Swapping side chains in a nanobody against a Steinernema dynein light chain

Target, dynein light chain from Steinernema: MTVSSPKNKYSLDATELRPMIQKCSMPPEMRDYAVKMSSTFIQRQMTDDDVARELRSAFDQKFGRGWNVIVGRDFGEFVSHFRQRYIFFYVGRSAIVIYKCPS

Starting nanobody: QVQLVESGGGVVQPGRSLRLSCAASGSTDNIYLMGWYRQAPGKQRELVASIYVHSGKTNYADSVKGRFTISRDNSKNTMYLQMNSLKPEDTAVYYCYANALIMSSGWTGSSEKYWGQGTQVTVSS

Predicted structure:
Amino acid sequence: MTVSSPKNKYSLDATELRPMIQKCSMPPEMRDYAVKMSSTFIQRQMTDDDVARELRSAFDQKFGRGWNVIVGRDFGEFVSHFRQRYIFFYVGRSAIVIYKCPS
Amino acid sequence: QVQLVESGGGVVQPGRSLRLSCAASGSTDNIYLMGWYRQAPGKQRELVASIYVHSGKTNYADSVKGRFTISRDNSKNTMYLQMNSLKPEDTAVYYCYANALIMSSGWTGSSEKYWGQGTQVTVSS
Repeated sequence: MTVSSPKNKYSLDATELRPMIQKCSMPPEMRDYAVKMSSTFIQRQMTDDDVARELRSAFDQKFGRGWNVIVGRDFGEFVSHFRQRYIFFYVGRSAIVIYKCPS
Repeated sequence: QVQLVESGGGVVQPGRSLRLSCAASGSTDNIYLMGWYRQAPGKQRELVASIYVHSGKTNYADSVKGRFTISRDNSKNTMYLQMNSLKPEDTAVYYCYANALIMSSGWTGSSEKYWGQGTQVTVSS
């Protein structure tokens, strides 16, 4: 049987969890930190809540307070009011938004 | 390169307390998780407690819940394990460990695990 259908879409390994950046206004260092940290957390199969909590705390500590993180699958809309402090990306089926609110 | 040094082990009577410390040094900026494993003679190393560096969320093995408390000093690279109501079953070598992000080039999220040399805890009457 030669079925070229997509692989069972849940046979994820480290190679298949590469980040897919959708939108990014962050400087390269901040972007890379967001992406690598998130990829590590998803590979460890942390829950969405734990991923969001650890990412937000890490960003607050490293880049100043005021960060927000959303982790989920099929959310569409978000609002960004601050330049150069926003990223939206996927790791596997996880959608992740990290942004900093003004003040 | 991360170095971990444990201290605080010793011999105590059942029901008493000990506090273990783990000092991290070297390239510690990318550590995101720290914790304690223990190994009794003839047994496999088992997780005792862990703590996420940034959020402070903790996890405990069922056998130590309510008796052990893991904590971390935010101003230092030092983690603690407060061990109360010690039992003979807690006798083991206790190892500090840390997971650190690998920030080398490339897209893959990966981490490296580091271990201390261990500190002996002996609970006997």

The site lay mainly on two target helices, one presenting Y33, K36, M37, T40, F41 and R44, the other D50, R53, E54, S57, A58 and Q61, with P19 and M46 in nearby loops. The nanobody's CDR1 and CDR3 met the first helix, and its CDR2 the second. Numbering runs sequentially along each chain and follows no antibody scheme. All structures and outcomes here are predictions from a structural model, unverified by measurement. Each variant was compared with the baseline, the best design up to that point.

M103I + S111T changed CDR3, where M103 lay against the target's Y33 and K36, and S111 grazed its T40. The variant was a far poorer predicted binder, with no reliable pose. Both new side chains branch near the backbone, which may have strained the loop.

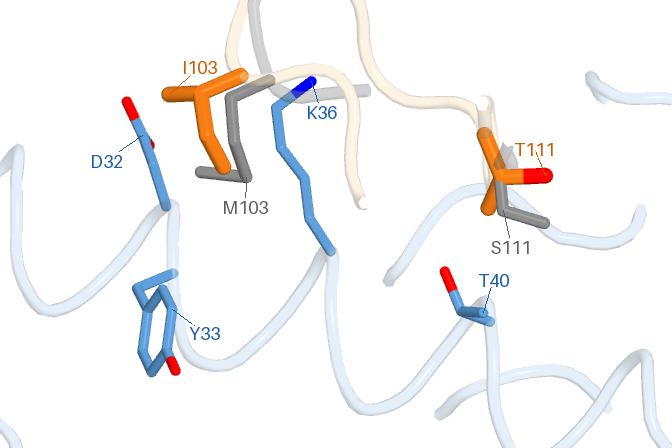
M103I + S111T near the target's Y33, K36 and T40, with old side chains gray, new ones orange and target residues blue. Only one of the repeated predictions is pictured each time, with dashes for its possible hydrogen bonds; the text counts only contacts that most of the models share.

In S55E + N99L, the CDR2 serine had rested on the target's R53 and hydrogen-bonded to E54, while the CDR3 asparagine had brushed R44. The pair was predicted to diminish binding sharply, and no convincing complex emerged. Glutamate beside the acidic E54 was a plausible cause, though the leucine may have contributed.

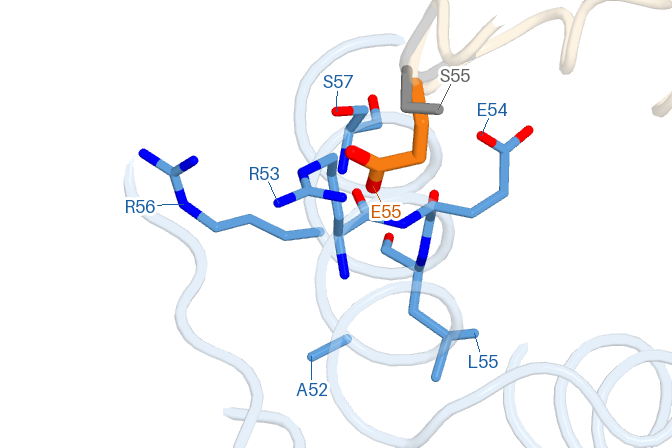
S55E laid onto the baseline's pose, with the target's R53, E54 and S57.

S104N + G109P altered lightly engaged CDR3 residues, S104 near the target's K36 and G109 near K36, S39, T40 and Q43. Predicted binding was about the same, so the baseline stayed. N104 and the binder's S110 gained hydrogen bonds to K36, and P109 settled against the target's L17, S39, T40 and Q43. Added contacts did not by themselves make a better design.

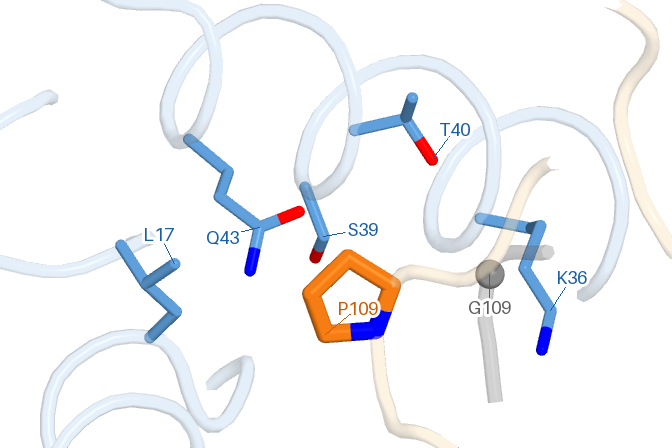
G109P with the target's L17, S39, T40 and Q43.

Y32R + L101T replaced a CDR1 tyrosine lying on the target's T40, F41 and R44, and a CDR3 leucine on M37 and T40. The variant underperformed badly in silico and had no dependable pose. Arginine may have been repelled by R44, and threonine offered less nonpolar surface to M37.

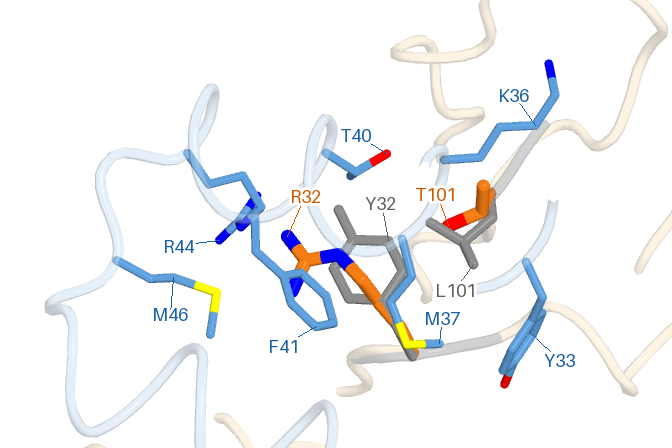
Y32R + L101T laid onto the baseline's pose, with the target's M37, T40, F41 and R44.

L101H + W107L changed the same leucine, along with a CDR3 tryptophan resting on the target's P19. Predicted binding fell steeply, and the model could not place the nanobody with confidence. Polar histidine probably suited the greasy M37 poorly, but its effect could not be separated from the tryptophan's loss.

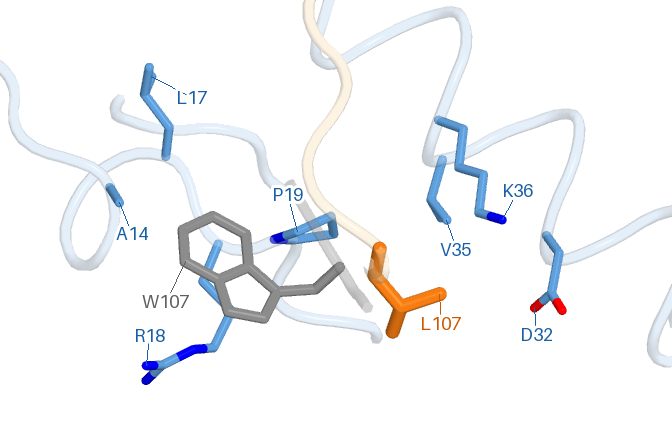
W107L with the target's L17, R18, P19 and V35.

Y32F + N99D removed the hydroxyl from the ring on the target's T40, F41 and R44, and charged the residue that brushed R44. This variant was a better predicted binder and became the baseline. F32 kept T40 and F41, D99 formed a salt bridge with R44, and the binder's Y52 gained packing and a hydrogen bond with the target's D50. Pairing the arginine with an acid was a likely benefit, although neither swap was tested alone.

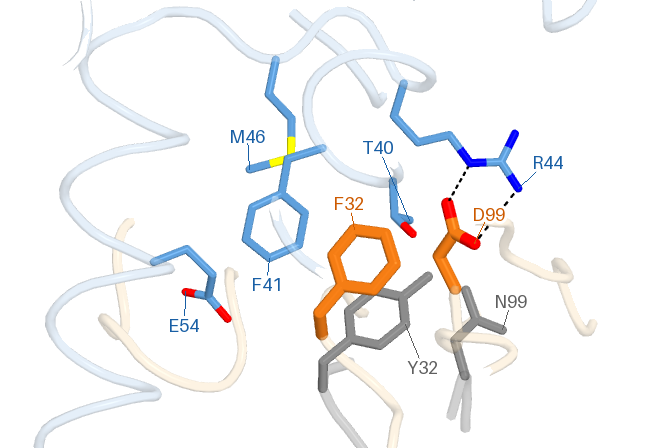
Y32F + N99D with the target's T40, F41, R44 and M46.

W107Y + K113E fell in CDR3, where W107 now lay along the target's L17, R18 and P19, and K113 just reached R44. The variant outperformed the baseline in silico, and both swaps were carried forward. Y107 nestled against the target's P19, I21, R31 and V35, while E113 lay against R44. The smaller ring may have fitted better, and reversing the charge presumably relieved repulsion from the arginine.

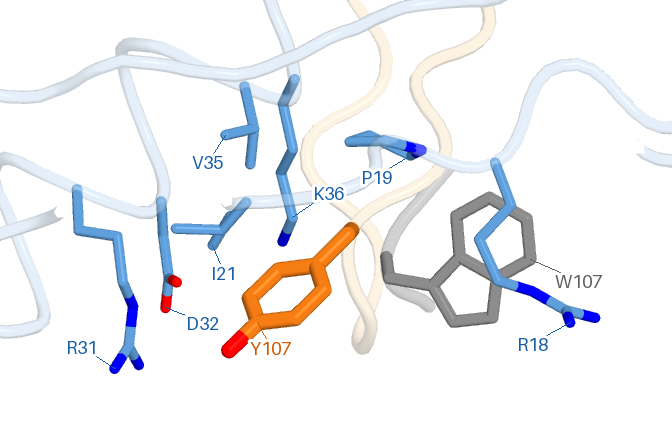
W107Y with the target's P19, I21, R31 and V35.

H54F + L101M exchanged the leucine on the target's M37 and T40, and a CDR2 histidine that lay on E54, S57 and A58 and hydrogen-bonded to Q61. The pair was predicted to boost binding and joined the baseline. F54 gave up the side-chain bond but kept backbone bonds to the target's E54 and Q61, and reached M37 as well as S57 and A58. M101 kept the leucine's partners, so the new nonpolar ring seemed the likelier source of the gain. The binder's K57 also came near the like-charged target residue R53.

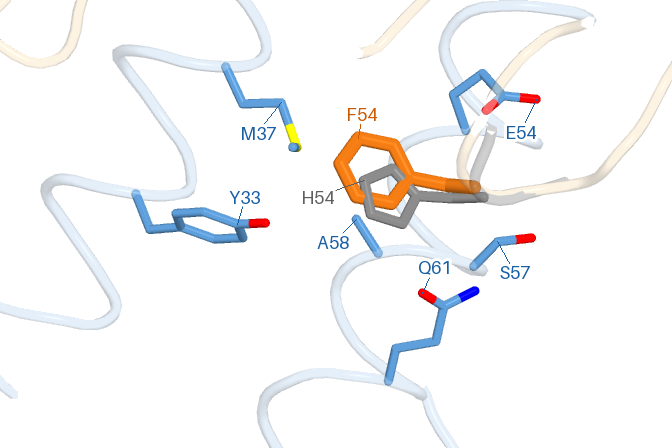
H54F with the target's M37, E54, S57, A58 and Q61.

F32Y + S55D restored the hydroxyl to a ring now on the target's T40, F41 and M46, and replaced the serine bonded to E54. The result was a much poorer predicted binder without a trustworthy pose. Tyrosine had served in earlier baselines, so suspicion fell on another acid placed beside E54.

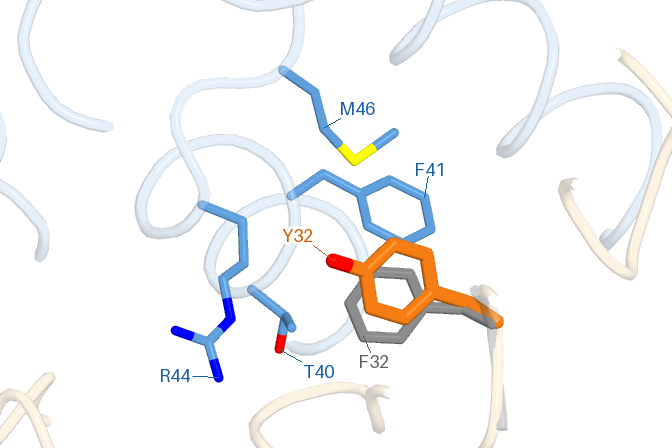
F32Y laid onto the baseline's pose, with the target's T40, F41, R44 and M46.

F32W + S55N enlarged that same ring and put a neutral amide in place of that serine. The variant underperformed by a wide margin in silico. The nanobody adopted a different pose, with W32 on the target's T15, L17, R18 and P19, and N55 bonded to T40 and Q43. One or both larger side chains may not have fitted the original site.

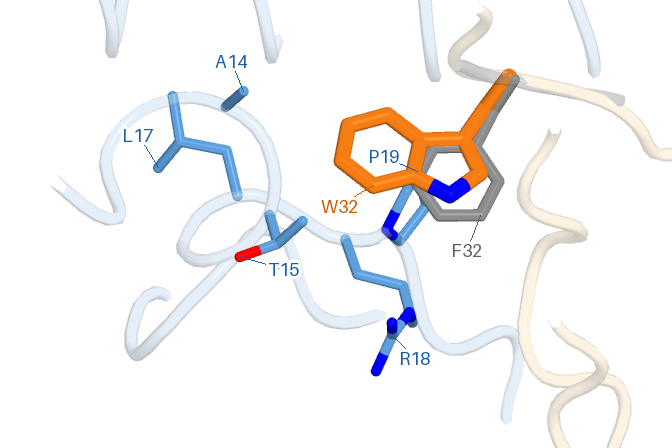
F32W, with the old binder laid onto the new pose, near the target's T15, L17, R18 and P19.

F54L + G109F replaced the ring on the target's M37, S57 and A58, and a glycine whose backbone bonded to S39. The swaps were predicted to diminish binding greatly. L54 retained only A58 and the backbone bond to Q61. F109 lay on the target's V35, K36 and S39, but the binder's M103 lost Y33, and S104 and G106 lost their backbone bonds to K36. Leucine probably underfilled its site while the new ring displaced CDR3.

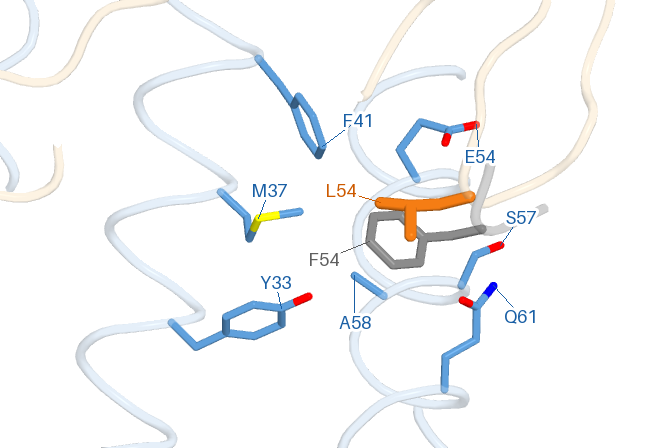
F54L with the target's M37, S57, A58 and Q61.

N59D + S105N involved a CDR2 residue with no lasting target contact and a CDR3 residue that skimmed the target's K36. The variant matched the baseline in silico and was not adopted. Neither position gained a partner, as suited their peripheral location, and the binder's S104 lost its backbone bond to K36 without evident cost.

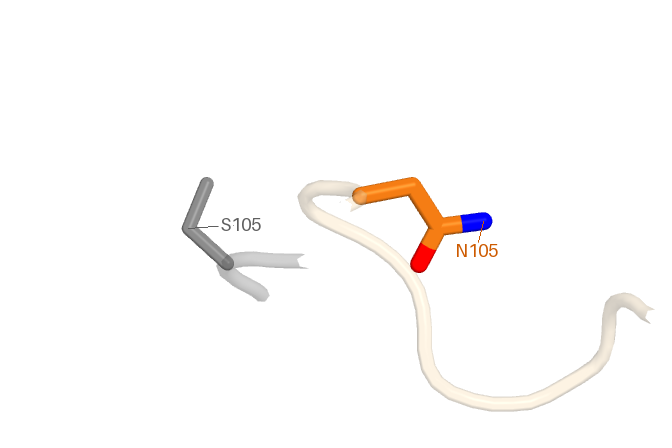
S105N, with the old binder laid onto the new pose and no target residue close enough to draw.

In Y52M + S111E, the CDR2 tyrosine had covered the target's M46, D50 and E54 and hydrogen-bonded to D50, while the serine had bonded to R44. This was a far poorer predicted binder. M52 kept M46 and E54 but lost D50. Although E111 made a salt bridge with R44, the binder's E113 left that arginine, and S104 and S110 lost backbone bonds to the target. The missing ring and the disturbed loop may each have outweighed the new charge pair.

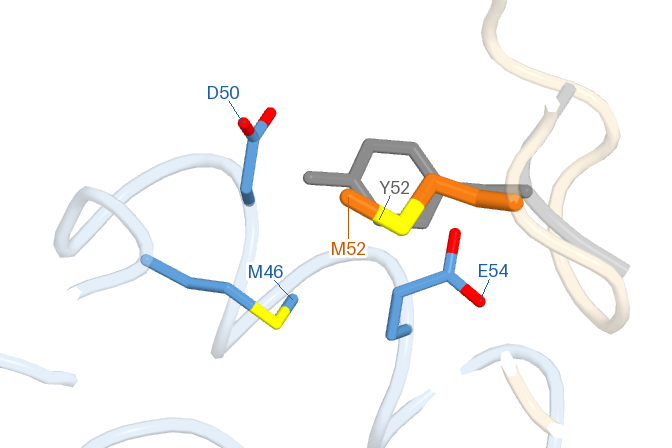
Y52M with the target's M46, D50 and E54.

Y52E + T108S changed that tyrosine again, plus a CDR3 threonine loosely touching the target's R18, P19 and S39. Predicted binding dropped heavily. S108 remained marginal, whereas E52 sat close to the target's D50 and E54, where like charges probably repelled it. The binder's M103 also lost the target's Y33, and S110 its bond to T40.

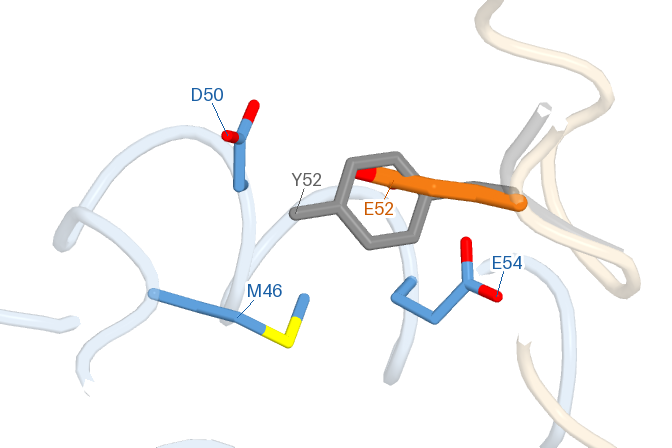
Y52E with the target's M46, D50 and E54.

F32Y + M103F altered the ring on the target's T40, F41 and M46, and the methionine on Y33 and K36. Predicted binding was essentially unchanged, and the baseline stood. Y32 held only F41, while F103 kept both of methionine's partners. Tyrosine's acceptability here strengthened the case against S55D in the earlier pairing.

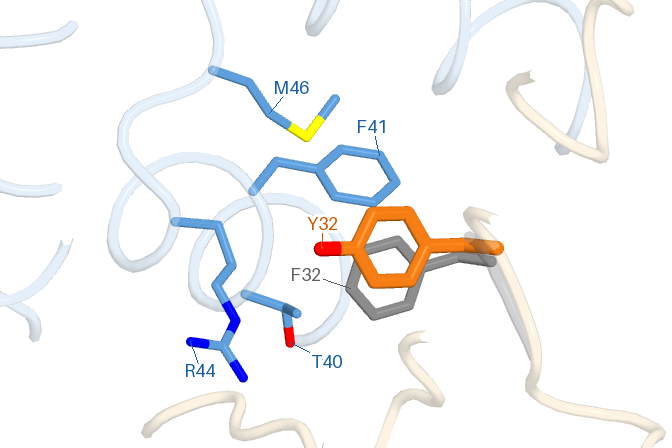
F32Y with the target's T40, F41, R44 and M46.

Y52F + S111A removed the hydroxyls that bonded to the target's D50 and R44, respectively. The variant performed on a par with the baseline in silico and was set aside. F52 still covered the target's M46, D50 and E54, and A111 bonded to R44 through its backbone. The ring at binder position 52 therefore appeared to matter more than its hydroxyl.

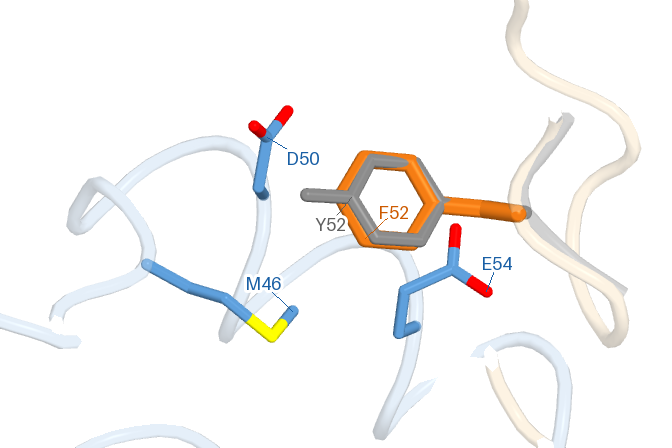
Y52F with the target's M46, D50 and E54.

Y52N + E112V replaced the ring over the target's M46, D50 and E54, and a CDR3 glutamate at the fringe of R44. The pair was predicted to diminish binding severely, leaving no credible pose. Asparagine was probably too small and polar to stand in for the ring, and losing an acid near R44 may have added to the cost.

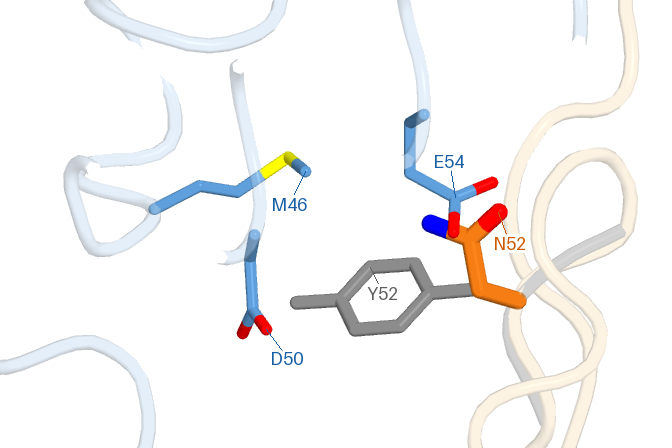
Y52N laid onto the baseline's pose, with the target's M46, D50 and E54.

M101L + Y107L changed the methionine on the target's M37 and T40, and the tyrosine that lay on P19, I21 and V35 and now bonded to R31. The variant was a comparable predicted binder, and neither swap was kept. L101 held the same partners, and L107 retained P19 and V35. Since leucine was tolerated at 107, L101H became the likelier culprit in L101H + W107L.

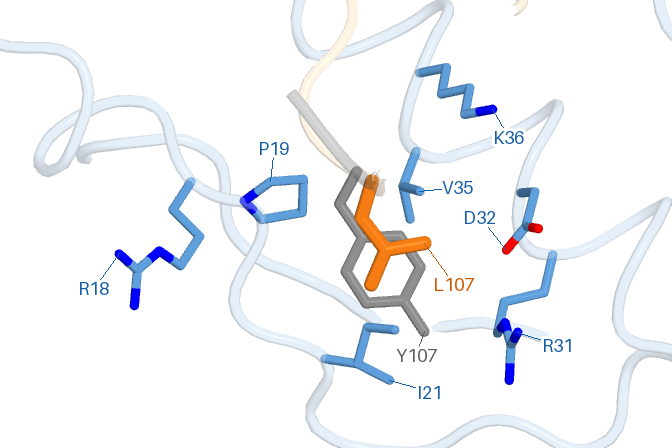
Y107L with the target's P19, I21, R31 and V35.

Y52G + F54N removed both CDR2 rings, one on the target's M46, D50 and E54, the other on M37, S57 and A58. The variant underperformed severely in silico. G52 scarcely reached E54. N54 kept the backbone bonds and added a side-chain bond to E54, but lost M37. Polar bonding apparently could not replace the lost aromatic packing.

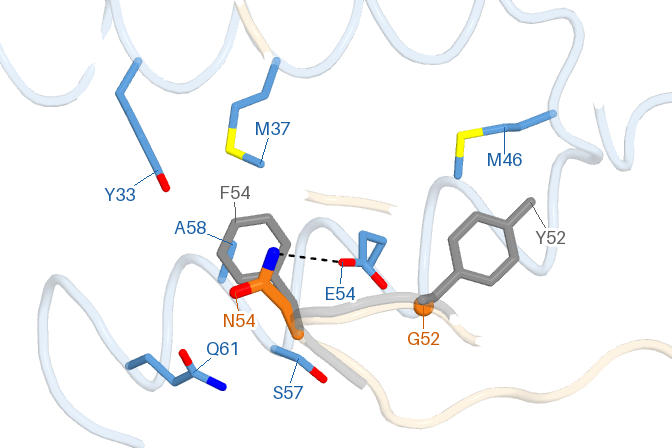
Y52G + F54N with the target's M37, M46, E54, S57 and A58.

The best design overall carried Y32F + H54F + N99D + L101M + W107Y + K113E. It was a far better predicted binder than the start, with a confidently modelled interface.

Final nanobody: QVQLVESGGGVVQPGRSLRLSCAASGSTDNIFLMGWYRQAPGKQRELVASIYVFSGKTNYADSVKGRFTISRDNSKNTMYLQMNSLKPEDTAVYYCYADAMIMSSGYTGSSEEYWGQGTQVTVSS

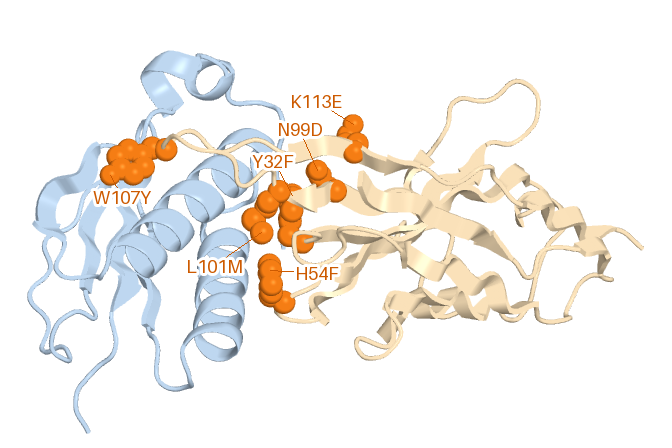
The whole final complex, with the target pale blue, the binder pale orange and the changed side chains as orange spheres.

Because swaps came in pairs, the preferences at single positions remain inferences. The predictions favored aromatic rings across the two helices: phenylalanine or tyrosine at binder position 32 against the target's F41, either ring at 52 over M46, D50 and E54, and phenylalanine at 54 reaching M37, S57 and A58. In CDR3 they favored leucine or methionine at 101 on the target's M37 and T40, methionine or phenylalanine at 103 on Y33 and K36, and tyrosine or leucine at 107 on P19 and V35.

Among polar contacts, the predictions favored acids at binder positions 99 and 113 around the target's R44, a small serine at 55 bonded to E54, and a CDR3 backbone free to bond with K36, S39 and T40. They disfavored acids at binder positions 52 and 55 beside the target's D50 and E54, and loss of the ring at 52 or 54. Variants with arginine or tryptophan at 32, a polar residue at 101, isoleucine at 103 or a bulky ring at 109 also fared poorly in silico.